The surface this binder covers is made largely of loops, with two helical patches and a little strand, and it mixes aromatic side chains with serines, threonines and acidic groups. It belongs to a DUF2442 domain-containing protein from Verrucomicrobiota, and the sequence here may be just one domain of it.

Target sequence: MKATKNAKVPFGTAKYSPVKNVRYVSWEDAFDVEFDDGLCILEPHSTIRAANQISPDAKFDRLEIEDWTRSGFFVHYDNGQTAEVSWSFIRELAPEKFTRRGGPKNLKK

Starting minibinder, 73 residues: QNNSYMSKEDYLDYARQVLEIIFKKGEEEAKEPAEKFIERLKKRIRQAYKNPQEAEELIKEIEDIYEELLAQQ

The two are predicted to dock like this:
Amino acid sequence: MKATKNAKVPFGTAKYSPVKNVRYVSWEDAFDVEFDDGLCILEPHSTIRAANQISPDAKFDRLEIEDWTRSGFFVHYDNGQTAEVSWSFIRELAPEKFTRRGGPKNLKK
Amino acid sequence: QNNSYMSKEDYLDYARQVLEIIFKKGEEEAKEPAEKFIERLKKRIRQAYKNPQEAEELIKEIEDIYEELLAQQ
Repeated sequence: MKATKNAKVPFGTAKYSPVKNVRYVSWEDAFDVEFDDGLCILEPHSTIRAANQISPDAKFDRLEIEDWTRSGFFVHYDNGQTAEVSWSFIRELAPEKFTRRGGPKNLKK
Repeated sequence: QNNSYMSKEDYLDYARQVLEIIFKKGEEEAKEPAEKFIERLKKRIRQAYKNPQEAEELIKEIEDIYEELLAQQ
């Protein structure tokens, strides 16, 4: 019997809180996602690529937050592919995601 | 359910809250953005759920929410 139980990763807040800002953090190869409620989640690029079947040689080009509801963001790649990164994908607080409260200054480390 | 992170209730609450925002914007064009959101959410649910029957049950409930809100317009 192993000691590690599959801990349920809490769904952040139950209240919907739109995406406020997203930036690519090149030294982590990850996206720092800030929400209106002050939660920040560092989303690994690898999970986004895998979930969206992004070609291994495609390079990150630009970001775009969804206009109507800010219910996610899009990652555009130089080969024309786009990854749709939904709010529910990001807010699934899997154990490997770094989370924090506060502004982007915490990411300089 | 056999995915690990969001409950069925979490998905339903999320879907309702976002759809309410879309319809509250009050624009005659709200239907298209709502349907695009639902399409993305269905894709996510199918990815997240190991059991496809459970995914489709949840998707049906989300579609019911959409129809409810659409009928209130």

All structures here are computed, and each verdict rests on a predicted interface score instead of a measured affinity.

At the start, the binder's N-terminal loop lies against target V9, F11, S88 and E92. Its first helix runs past target W87, Y16, T69 and W68, and its second reaches target F74, E84 and F89. Each design makes one mutation in the template, meaning the best design so far.

Q17M, in the first helix, is disfavored by the calculation. The glutamine rests against target Y16 and hydrogen-bonds to its backbone. The methionine design cannot be placed reliably on the target, so there are no new contacts to explain the result.

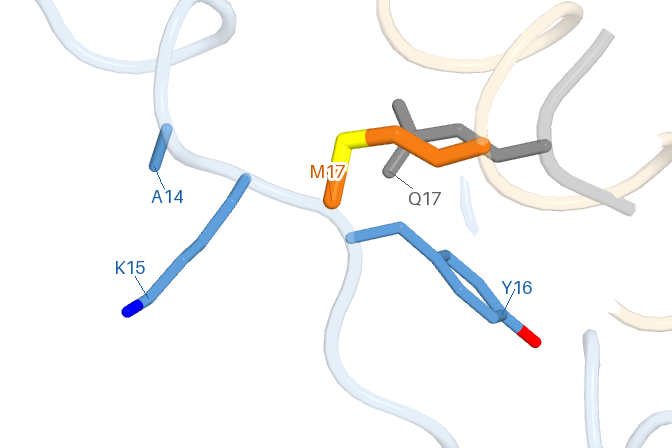
Q17M near target A14, K15 and Y16, with the old side chain gray, the new one orange and target residues blue. Dashes in these pictures mark polar contacts in a single prediction; the text follows the consensus of the predictions, so the two can differ.

R44D, in the second helix, is predicted to improve binding. Arginine lies against target F89 and forms a salt bridge with target E92, whereas aspartate hydrogen-bonds to target S86 and S88. A short acceptor seems to suit these hydroxyls, and target E92 finds another partner in binder S4. This design becomes the template.

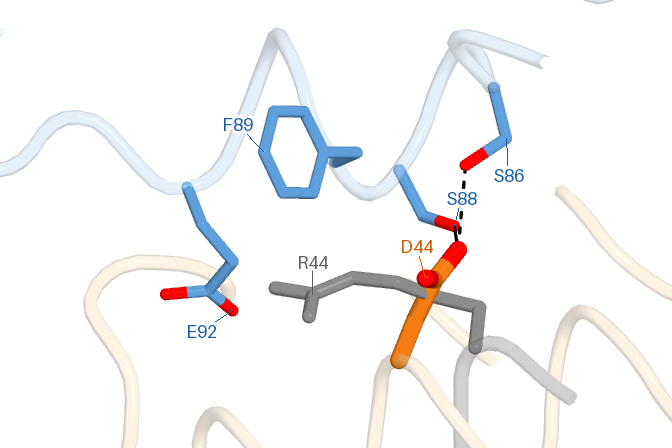
R44D with target S86, S88, F89 and E92.

With I22Q, in the first helix, predicted binding is weaker. Both side chains touch target W68 and T69, but a polar amide is probably a poorer partner for the tryptophan ring than isoleucine's hydrocarbon. The template keeps I22.

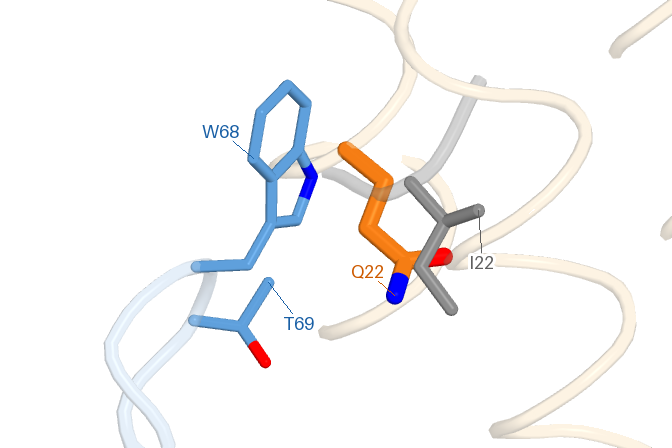
I22Q beside target W68 and T69.

Y14F, also in the first helix, is predicted to be harmless but no help. Phenylalanine keeps the tyrosine's contacts with target Y16, W87 and S88 and adds target S71. The ring appears sufficient in this template, which stays as it is.

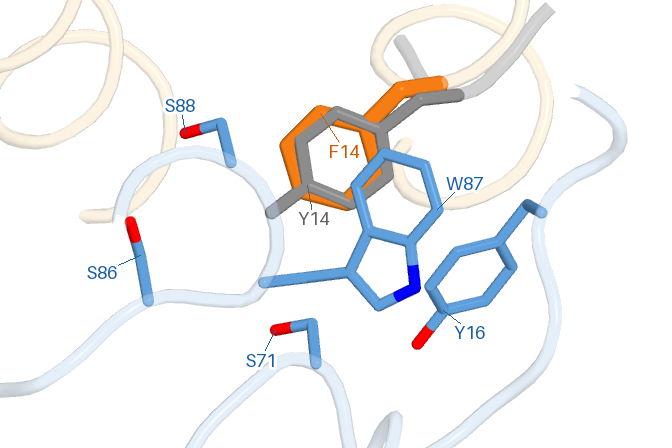
Y14F among target Y16, S71, S86, W87 and S88.

G26M leaves the score about level. This first-helix glycine only grazes target W68, while methionine settles against it. However, binder I22 and P33 lose their contacts with that tryptophan, so the gain and losses may cancel. Glycine stays.

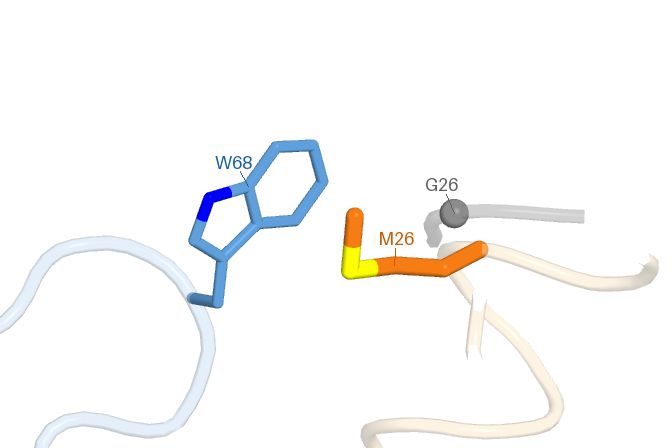
G26M next to target W68.

M6F, in the N-terminal loop, is inferior by the score. Phenylalanine retains the methionine's contacts with target W87, S88, R91 and E92 and also reaches target A14, while binder V18 loses target S71. The rigid ring may fit less comfortably, though the contacts alone do not show why.

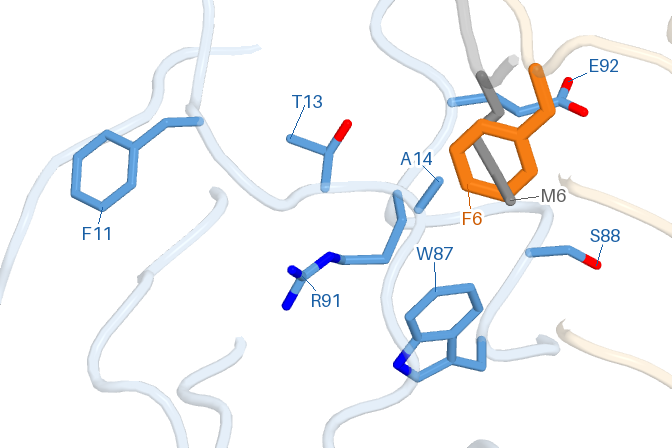
M6F with target F11, T13, A14, W87, S88, R91 and E92.

D44N is predicted to impair binding. Asparagine keeps the hydrogen bond to target S88 and touches target F89, but gives up the bond to target S86. Since the two side chains are almost the same size, the charged carboxylate, with its two accepting oxygens, is probably what this site prefers.

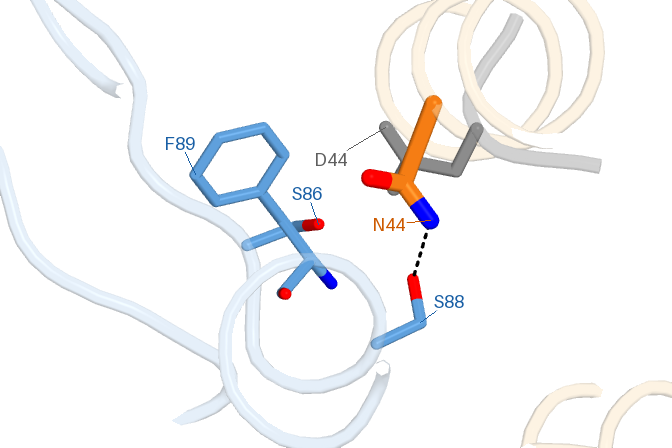
D44N beside target S86, S88 and F89.

The calculation disfavors I22T. Threonine still meets target W68 but no longer reaches target T69. Together with the glutamine result, this suggests that the position needs a sizeable nonpolar side chain, and that sharing isoleucine's branching is not enough.

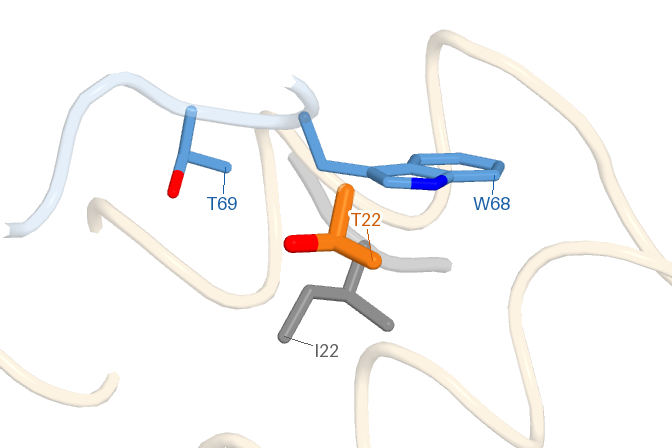
I22T with target W68 and T69.

V18N, in the first helix, is far superior by the score. Valine touches target Y16, T69 and S71. Asparagine stays against the first two and adds a hydrogen bond to target T69, plausibly satisfying a polar group that valine can only cover. Nearby, binder Y14 picks up target S71, while binder D44 loses its bond to target S86. The template now carries R44D and V18N.

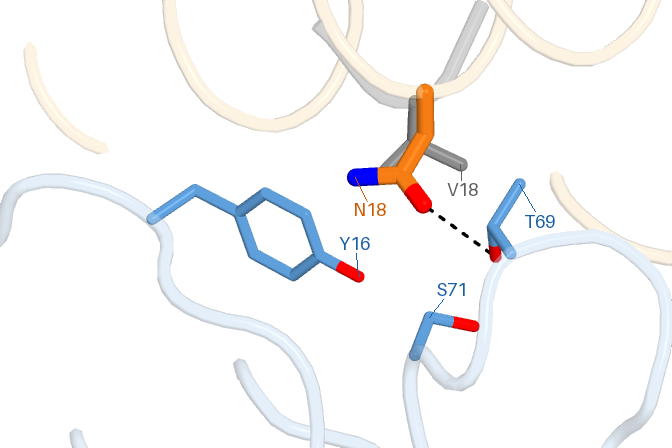
V18N among target Y16, T69 and S71.

Y14F, made on this new template, gives much weaker predicted binding. Either ring contacts target Y16, S71, W87 and S88, so the local contacts do not explain the drop. There are rearrangements elsewhere, including binder M6 parting from target R91, but none is clearly the cause. Tyrosine stays.

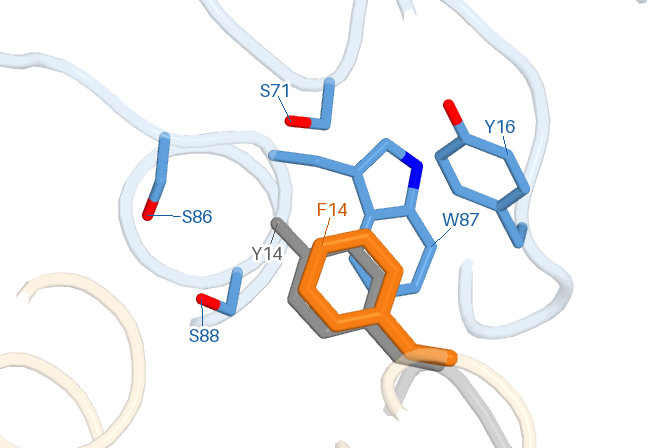
Y14F with target Y16, S71, S86, W87 and S88.

D10E, early in the first helix, is predicted to be harmful. Both acids lean on target A14, so the extra carbon gains no new partner. Binder Y5 trades target F11 for L93 and a backbone hydrogen bond to target E92, which offers no clear reason for the loss.

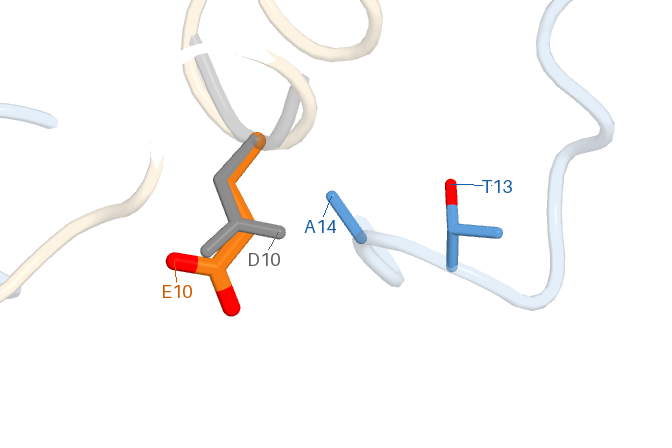
D10E near target T13 and A14, with the old binder laid onto the new pose.

M6L is favored by the calculation. Leucine keeps the methionine's contacts with target A14, W87, R91 and E92, adds target S88, and makes a backbone hydrogen bond to target E92. Neighboring binder Y5 gains a similar bond and touches target V9 and L93. A compact aliphatic side chain may seat this loop better than methionine or phenylalanine does. M6L joins the template.

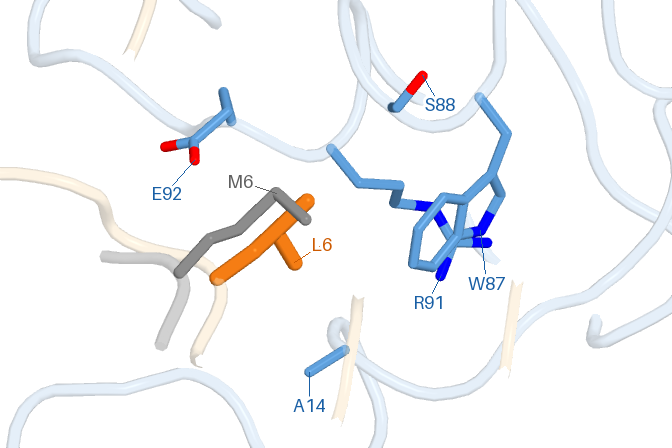
M6L among target A14, W87, S88, R91 and E92.

With that leucine in place, Y14F makes no appreciable difference to the score. Both rings again touch target Y16, S71, W87 and S88. The cost of removing the hydroxyl apparently depends on the rest of the binder, so a verdict from one template need not transfer to another. The mutation is not kept.

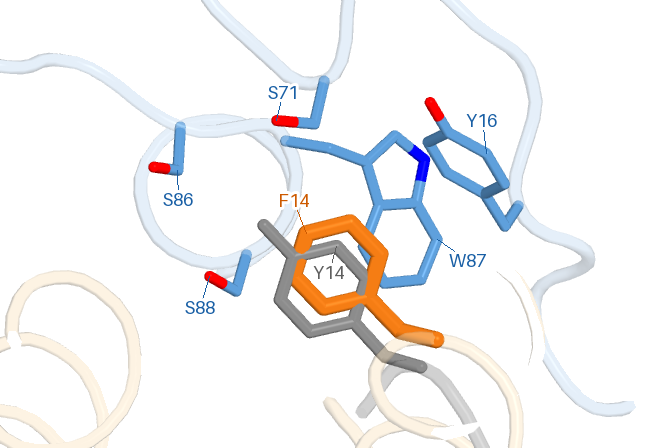
Y14F beside target Y16, S71, S86, W87 and S88.

F37W, in the second helix, is neutral in the calculation. Phenylalanine hardly reaches target S71, whereas tryptophan hydrogen-bonds to it, and binder Y5 loses target V9. The new bond may only repay the cost of displacing water. The template retains F37.

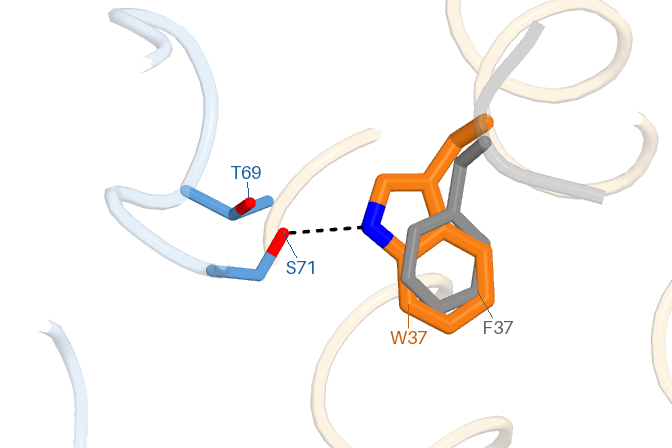
F37W near target T69 and S71.

Predicted binding weakens with Q17R. Arginine lies against target Y16 just as glutamine does, but binder D10 loses its contact with target A14. Both replacements tried here are disfavored, hinting that a neutral amide fits best, although the contacts leave the reason open.

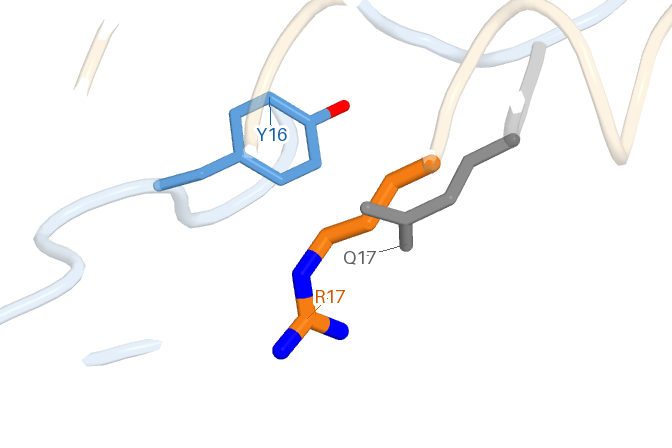
Q17R next to target Y16.

D10E, repeated on the template with L6, scores about the same as aspartate. This time glutamate goes beyond touching target A14 to bond with its backbone and reach target T13. Binder Y11 loses its packing against target E92, which may offset those gains. Aspartate stays.

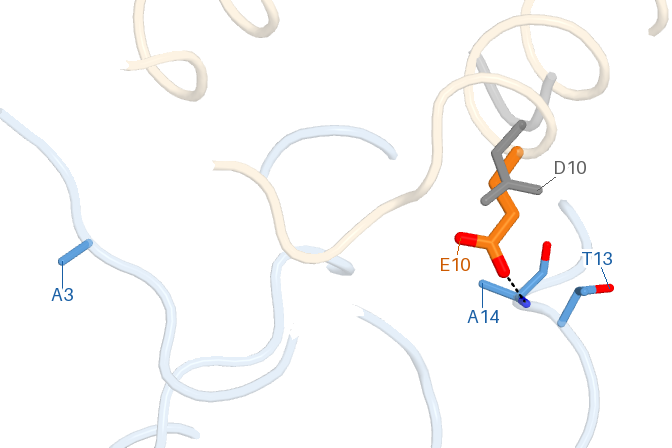
D10E with target A3, T13 and A14.

S7N, in the N-terminal loop, leaves predicted binding essentially unchanged. Neither serine nor asparagine makes a lasting contact with the target, which probably explains the indifference. The template keeps S7.

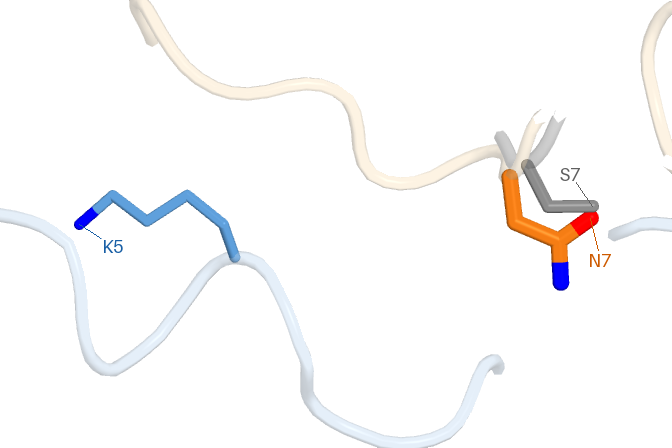
S7N shown with target K5.

Y11F, in the first helix, is strongly disfavored by the calculation. Tyrosine rests against target S88 and E92 and hydrogen-bonds to that glutamate. Phenylalanine touches target S88 and L93 instead, and the binder shifts on the target. Binder S4 and Y5 also lose their bonds to target E92, although binder L6 gains a backbone-to-backbone one. The hydroxyl seems to hold this network in register, and Y11 stays.

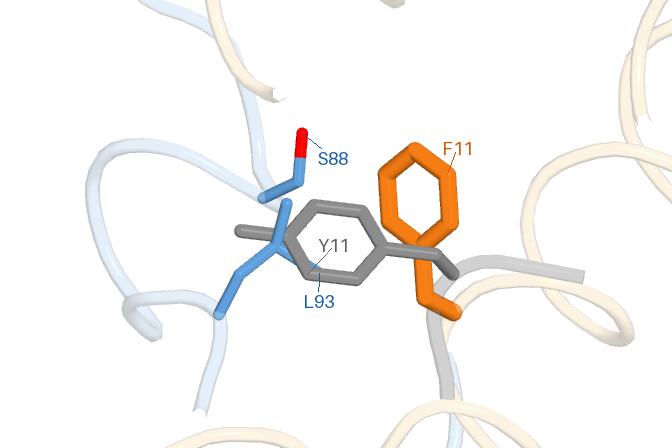
Y11F near target S88 and L93, with the old binder laid onto the new pose.

K25R, in the first helix, is neither superior nor inferior by the score. Both side chains lie along target W68 and hydrogen-bond to the backbone of target D67 and W68. Either long, basic residue appears able to do the job, and lysine is retained.

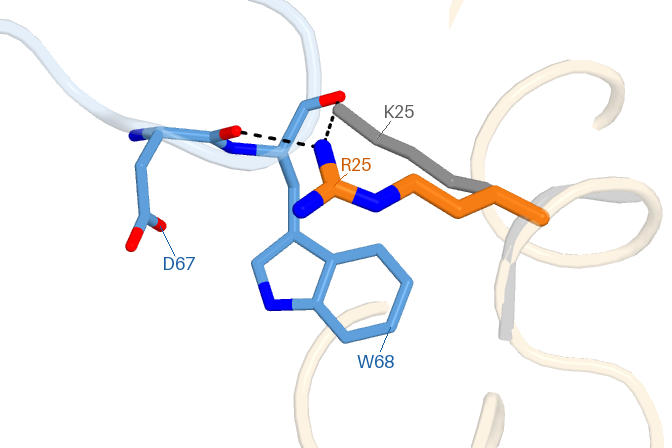
K25R beside target D67 and W68.

The best design overall carries M6L, V18N and R44D. It is far superior to the start by the score, and its interface is predicted with confidence.

Final sequence: QNNSYLSKEDYLDYARQNLEIIFKKGEEEAKEPAEKFIERLKKDIRQAYKNPQEAEELIKEIEDIYEELLAQQ

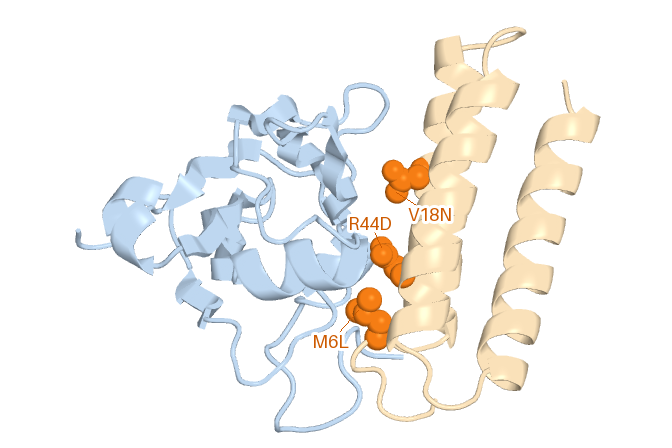
The final complex, with the target pale blue, the binder pale orange and side chains that differ from the start as orange spheres.

For this target, the predictions favor short polar side chains facing its serine and threonine patches. Binder N18 hydrogen-bonds to target T69 and Y16, and binder D44 to target S88 and the backbone of F89. Around target E92, they favor leucine at binder position 6 and tyrosine, with its hydroxyl, at 11. Target W68 is best served by nonpolar isoleucine at binder position 22 and lysine or arginine at 25. Against target Y16, glutamine is preferred at binder position 17, and tyrosine is the safer ring at 14, since phenylalanine is tolerated in only some templates.

The calculations argue against polar replacements at binder position 22, phenylalanine at 6 or 11, methionine or arginine at 17, and arginine or asparagine at 44. Enlarging binder residues 10, 26 or 37 brings no predicted benefit in these designs, even where it adds a contact.